# Changing a minibinder against HypA

The target is the hydrogenase maturation nickel metallochaperone HypA from Acetobacterium.

Target sequence: MGRQFMARCNQCQTEFEVREGGGLDFYLLHCDTCGEEKVIRQEEVLEKIKKQDPAFSFNEKVEAIAGRCHDGHYRIKAKARCPNCQSDDYSAVTDANGEIRMTFYD

Starting binder sequence: MRSLREALREVERAVREYERSPREEPFSRLIYREGNVRVYFKVEELAGVLRPGIQVTSPAMNVTIFLSRPERLLRLVREVLRRL

All structures and effects on binding described here were predicted by computer, not measured in a laboratory.

1. The first candidate carried L46V/A60L. The binder's L46, in strand 2, rested against target Y105, while its loop residue A60 only grazed target E99. Computed binding went down relative to the start. V46 touched target F26 and Y105, L60 still hardly reached E99, and binder R51 gained a hydrogen bond to the backbone of target D106. These contacts did not explain the decline.

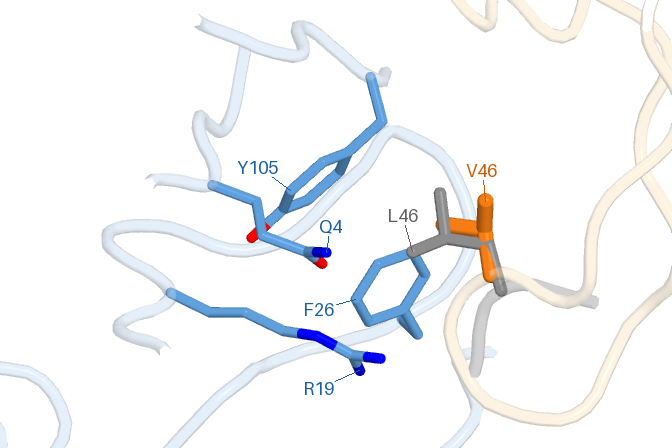
L46V near target Q4, R19, F26 and Y105, with the old side chain in gray, the new one in orange and target residues in blue. Each close-up shows one of several predicted models, with close polar atoms joined by dashes; the description keeps to bonds found in a majority of the models.

2. Next, L46V was tried alone, shortening the leucine that lay against target Y105. This candidate was predicted to bind worse than the start, which remained the working design. Valine kept the contact with Y105, but its shorter, beta-branched side chain may have fitted the aromatic ring less well.

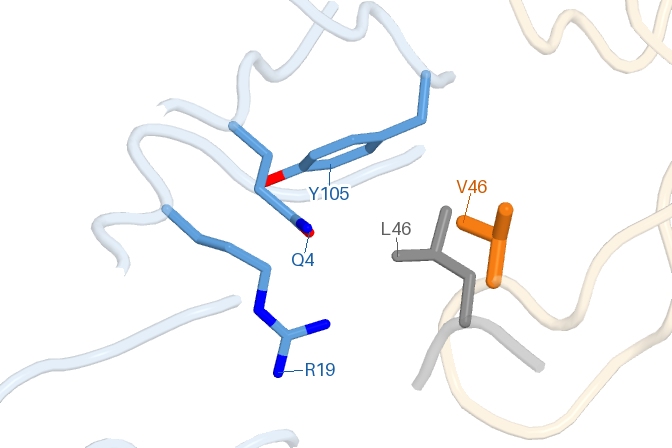
L46V with target Q4, R19 and Y105.

3. A47D/V63R changed a loop alanine that touched target F26 and a strand 4 valine that touched target F104. The modelled interface deteriorated sharply, and the binder could no longer be placed reliably. Putting charges against aromatic surfaces was probably costly, although either change could have been responsible.

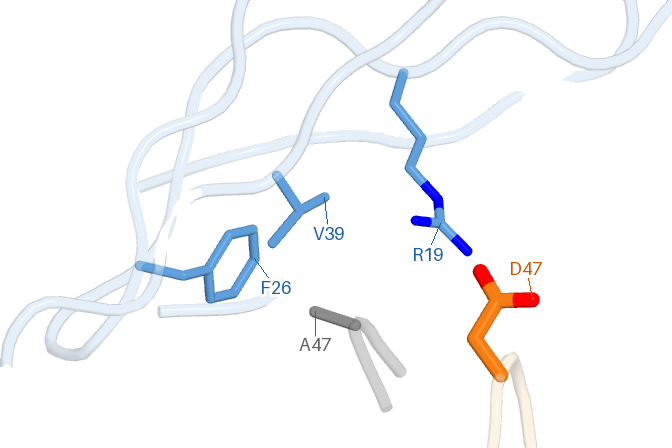
A47D laid onto the working design's pose, beside target R19, F26 and V39.

4. In R51L/L67P, the original strand 3 arginine formed a salt bridge with target D25, and the loop leucine lay against target M1 and D106. Computed binding fell steeply, leaving no dependable arrangement of the two chains. Leucine cannot form a salt bridge, and proline may have distorted the backbone just after strand 4, but the two effects were not separated.

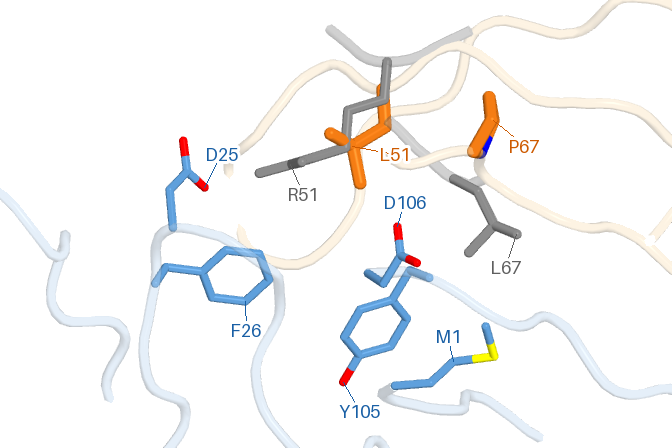
L67P and R51L with target M1, D25, F26, Y105 and D106.

5. N62V replaced a strand 4 asparagine that leaned on target R101 and shared a backbone hydrogen bond with target M102. The candidate was predicted to bind better and became the working design. V62 kept both contacts, and the backbones of binder V62 and A60 now paired with target I100. Binder L76 also reached target F104, while binder P59 lost its hydrogen bond to target N97. Valine favors an extended backbone, which probably helped lengthen the pairing between binder and target strands.

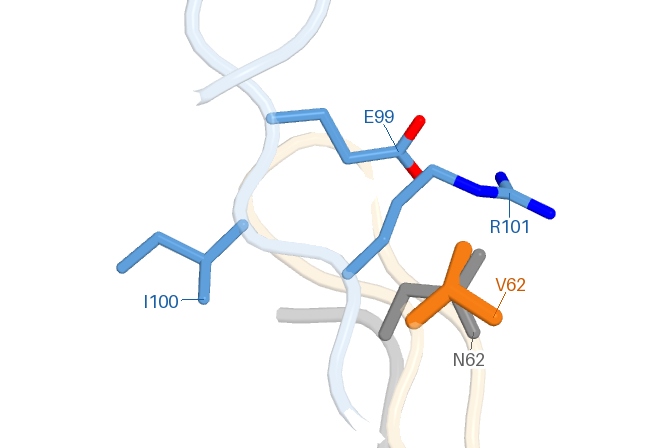
N62V beside target E99, I100 and R101.

6. L46F/F66H altered two binder neighbors of target Y105. F66, in strand 4, also touched target T103 and paired with the backbone of target F104 and D106. Against the working design, computed binding went far down. F46 touched target Q4 and Y105, but H66 lost the backbone bond to D106, and binder L67 came away from target M1, Y105 and D106. New contacts from binder S68 and R72 to D106 apparently did not compensate for a loosened strand end.

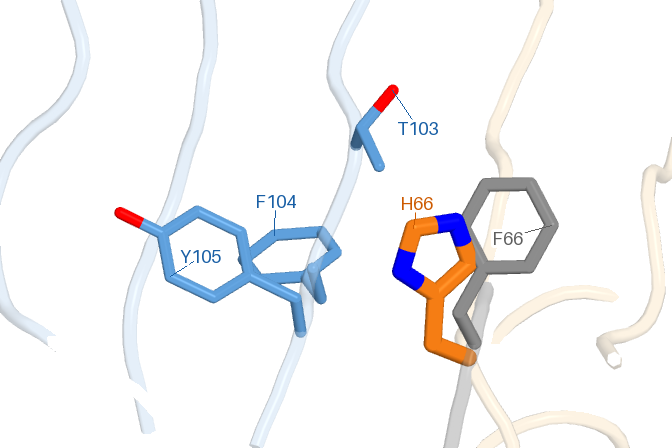
F66H with target T103, F104 and Y105.

7. Two loop alanines changed in A47E/A60G: A47 sat against target F26, and A60 bonded through its backbone to target I100. The modelled interface improved, and both changes were carried forward. E47 formed a salt bridge with target R19 and touched target F26 and V39, while G60 kept the backbone bond. Binder L46 also reached F26, and binder R51 traded target D25 for a salt bridge and hydrogen bond with target D106. Glutamate plausibly suited this mix of nonpolar surface and positive charge, though glycine may have contributed.

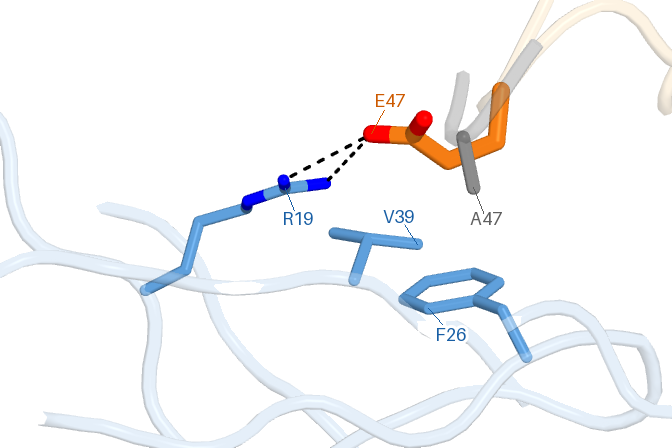
A47E among target R19, F26 and V39.

8. E47S/G60M revisited those positions, replacing the glutamate that engaged target R19, F26 and V39 and the glycine paired with target I100. It was predicted to bind much worse than the working design. M60 preserved the backbone bond, but S47 made no lasting contact, and binder L46 lost target F26. Serine was probably too small to span the patch, although a cost from methionine could not be excluded.

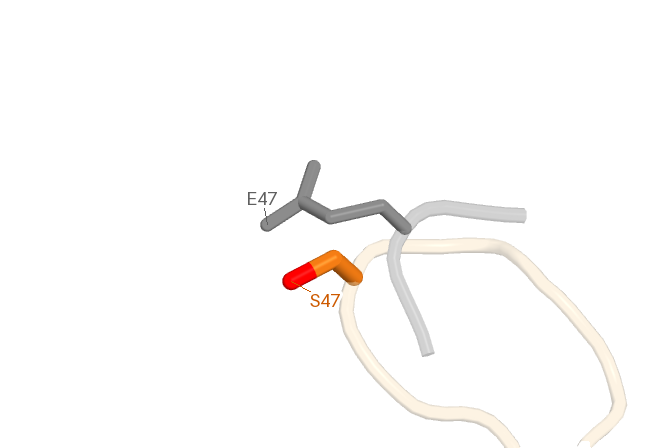
E47S with the old binder laid onto the new pose and no target residue near enough to be drawn.

9. The single change F66Q replaced the strand 4 phenylalanine that lay against target T103 and Y105 and shared backbone bonds with target F104 and D106. Computed binding dropped heavily, and no trustworthy complex emerged. Glutamine can make the same backbone bonds, so the loss pointed to the side chain: a nonpolar ring probably anchored this end of the strand. That reading also fitted the earlier candidate containing the more polar histidine.

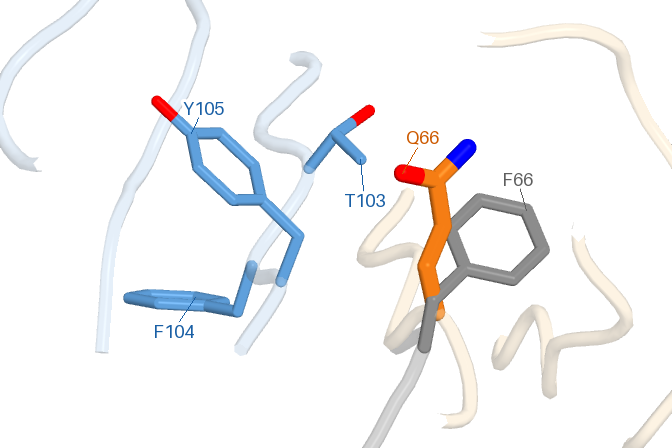
F66Q beside target T103, F104 and Y105.

10. E47F/R51K exchanged the loop glutamate bridging to target R19 and the strand 3 arginine bonded to target D106. Computed binding stayed about level, and the working design was retained. F47 lay against target R19, F26, V39 and Y105, whereas K51 only brushed D106 and binder L46 lost F26. Broad aromatic contact may have made up for the missing salt bridges, suggesting that binder position 47 did not strictly need a charge.

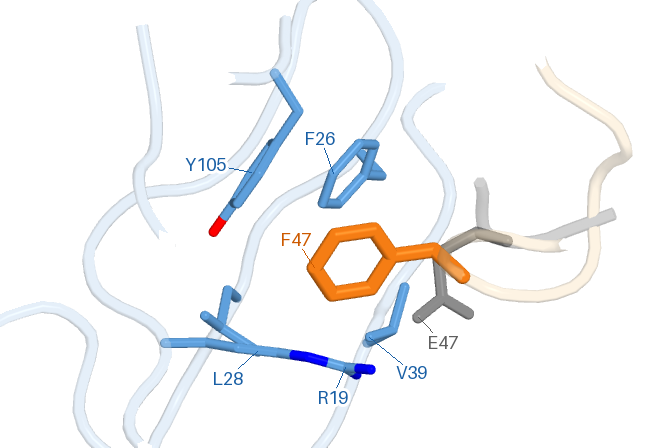
E47F with target R19, F26, L28, V39 and Y105.

11. E47D/M61F shortened the acidic side chain that met target R19, F26 and V39, and replaced a strand 4 methionine that scarcely reached target E99 and I100. The modelled interface deteriorated greatly. D47 kept the salt bridge but lost F26 and V39, binder L46 also left F26, and F61 remained peripheral. Charge alone therefore seemed insufficient at position 47, though M61F may have carried its own penalty.

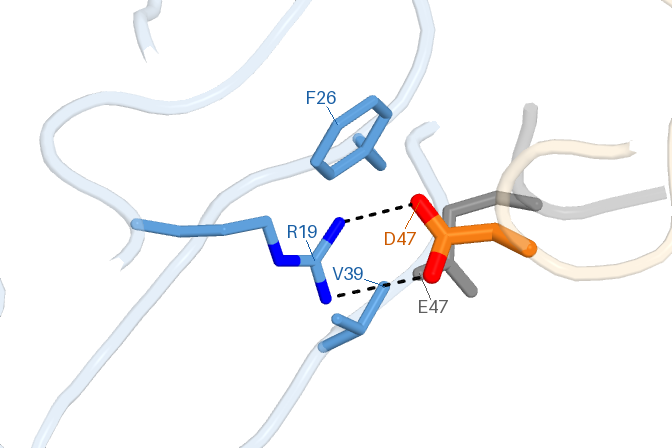
E47D near target R19, F26 and V39.

12. In V49R/T64V, the original strand 3 valine lay at the edge of target D25, while the strand 4 threonine touched target T103 and paired with the backbone of target M102 and F104. The candidate was predicted to bind about as well as the working design and was not adopted. V64 reproduced threonine's contacts, and R49 formed salt bridges with target D25 and E43. Its closeness to the positive target R41 may have offset that gain, as may the loss of target F26 by binder L46.

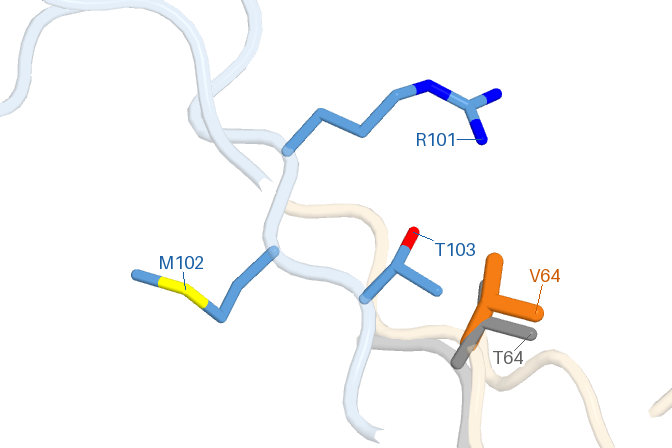
T64V alongside target R101, M102 and T103.

13. V62F/I65Y put two aromatic residues into strand 4. V62 had touched target R101 and paired with target I100 and M102, while I65 had only skimmed target F104. Computed binding went down sharply. Y65 settled against F104, but binder L76 lost that contact. Binder F62 and G60 both lacked the backbone bonds to I100, with G60 bonding to target E99 instead. The added bulk probably disturbed the pairing gained with N62V.

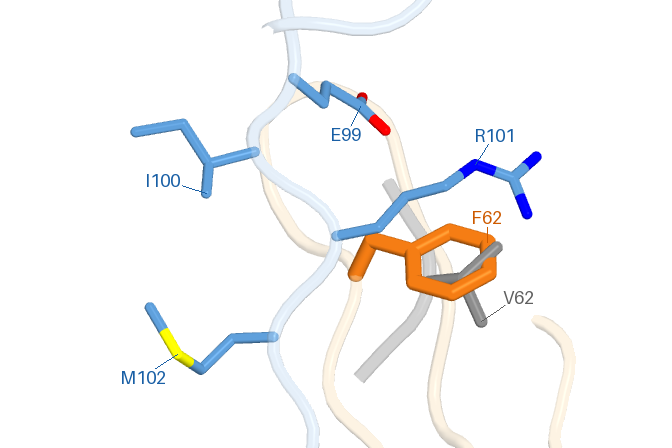
V62F with target E99, I100, R101 and M102.

14. S68Y enlarged a loop serine whose backbone made a hydrogen bond to target D106. This candidate was predicted to bind far worse. Y68 kept that bond, touched target L24 and D106, and added a hydrogen bond to target D25, while binder L46 lost target F26. The contacts did not account for so large a decline, although the ring may have crowded the loop.

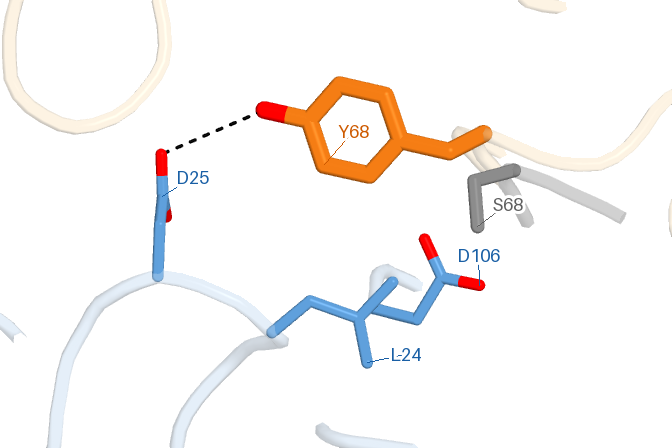
S68Y near target L24, D25 and D106.

15. R51N/G60K changed the strand 3 arginine that held target D106 and the loop glycine paired with target I100. The modelled interface deteriorated severely, and the binder's placement became uncertain. Both candidates lacking a positive charge at position 51 had now fared badly, whereas the one with lysine had held level. This suggested that the charge mattered, although each of them carried a second change.

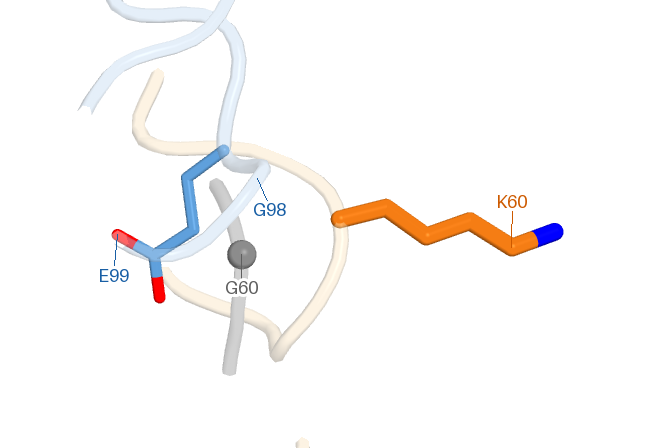
G60K beside target G98 and E99.

16. V62R/T64L replaced two beta-branched residues in strand 4, which lay against target R101 and T103 respectively. Computed binding went down. Those contacts and the backbone pairing survived, but R62 brought a positive charge close to target R101. Repulsion was a likely cause, perhaps together with the weaker strand preference of both new residues.

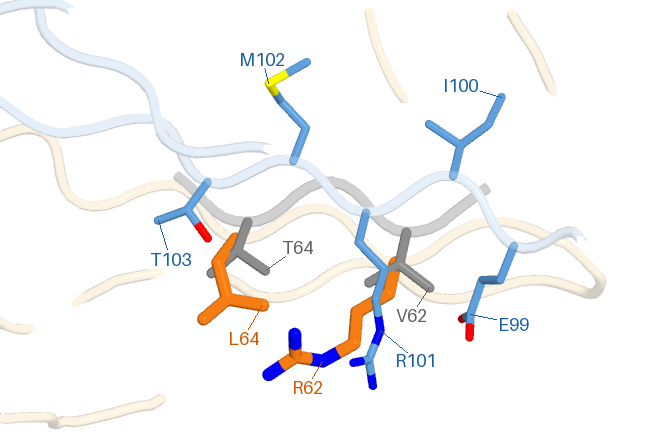
V62R and T64L along target E99, I100, R101, M102 and T103.

17. V49R/L76F changed the strand 3 valine that hardly met target D25 and a helix 2 leucine resting on target F104. The modelled interface improved, and both changes entered the working design. R49 lay against D25 and formed a salt bridge with it, while F76 touched both target M1 and F104. Binder L46 lost target F26. The larger ring may have filled the space more fully, and R49 this time avoided target R41, but neither change was tested alone.

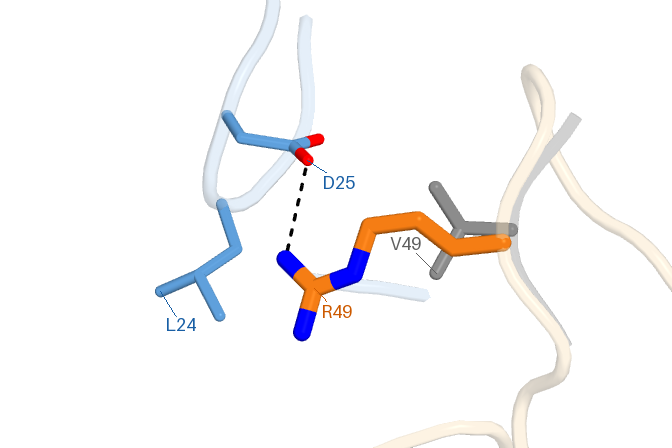
V49R with target L24 and D25.

The best design overall carried A47E/V49R/A60G/N62V/L76F. It was predicted to bind far better than the start, with a confidently modelled interface.

Final binder sequence: MRSLREALREVERAVREYERSPREEPFSRLIYREGNVRVYFKVEELEGRLRPGIQVTSPGMVVTIFLSRPERLLRFVREVLRRL

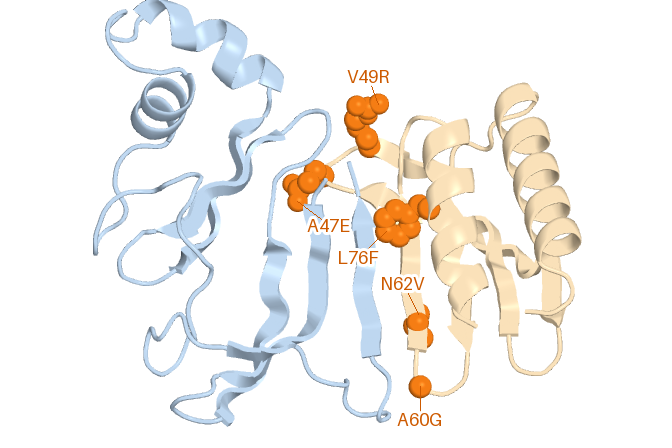
The whole final complex, with the target in pale blue, the binder in pale orange and side chains that differ from the start as orange spheres.

The predictions favored a binder whose strand 4 and adjoining loop paired with the target backbone from I100 to D106, through binder positions 60, 62, 64 and 66. Single changes gave the clearest support to valine at 62, phenylalanine at 66, leucine rather than valine at 46, and a small serine rather than tyrosine at 68. Threonine or valine appeared acceptable at 64. Nonpolar binder residues V63, L67 and F76 together covered target F104 and M1.

Evidence from paired changes was less certain. It favored a side chain at binder position 47 large enough to reach target R19, F26 and V39, as glutamate and phenylalanine did, along with glycine at 60 and positive residues at 49 and 51 facing target D25 and D106. The predictions argued against serine or aspartate at binder position 47, polar replacements at 66, arginine at 62 or 63, aromatic bulk at 62 and 65 together, and proline at 67. Extra contacts alone did not ensure better computed binding, particularly when backbone pairing was lost.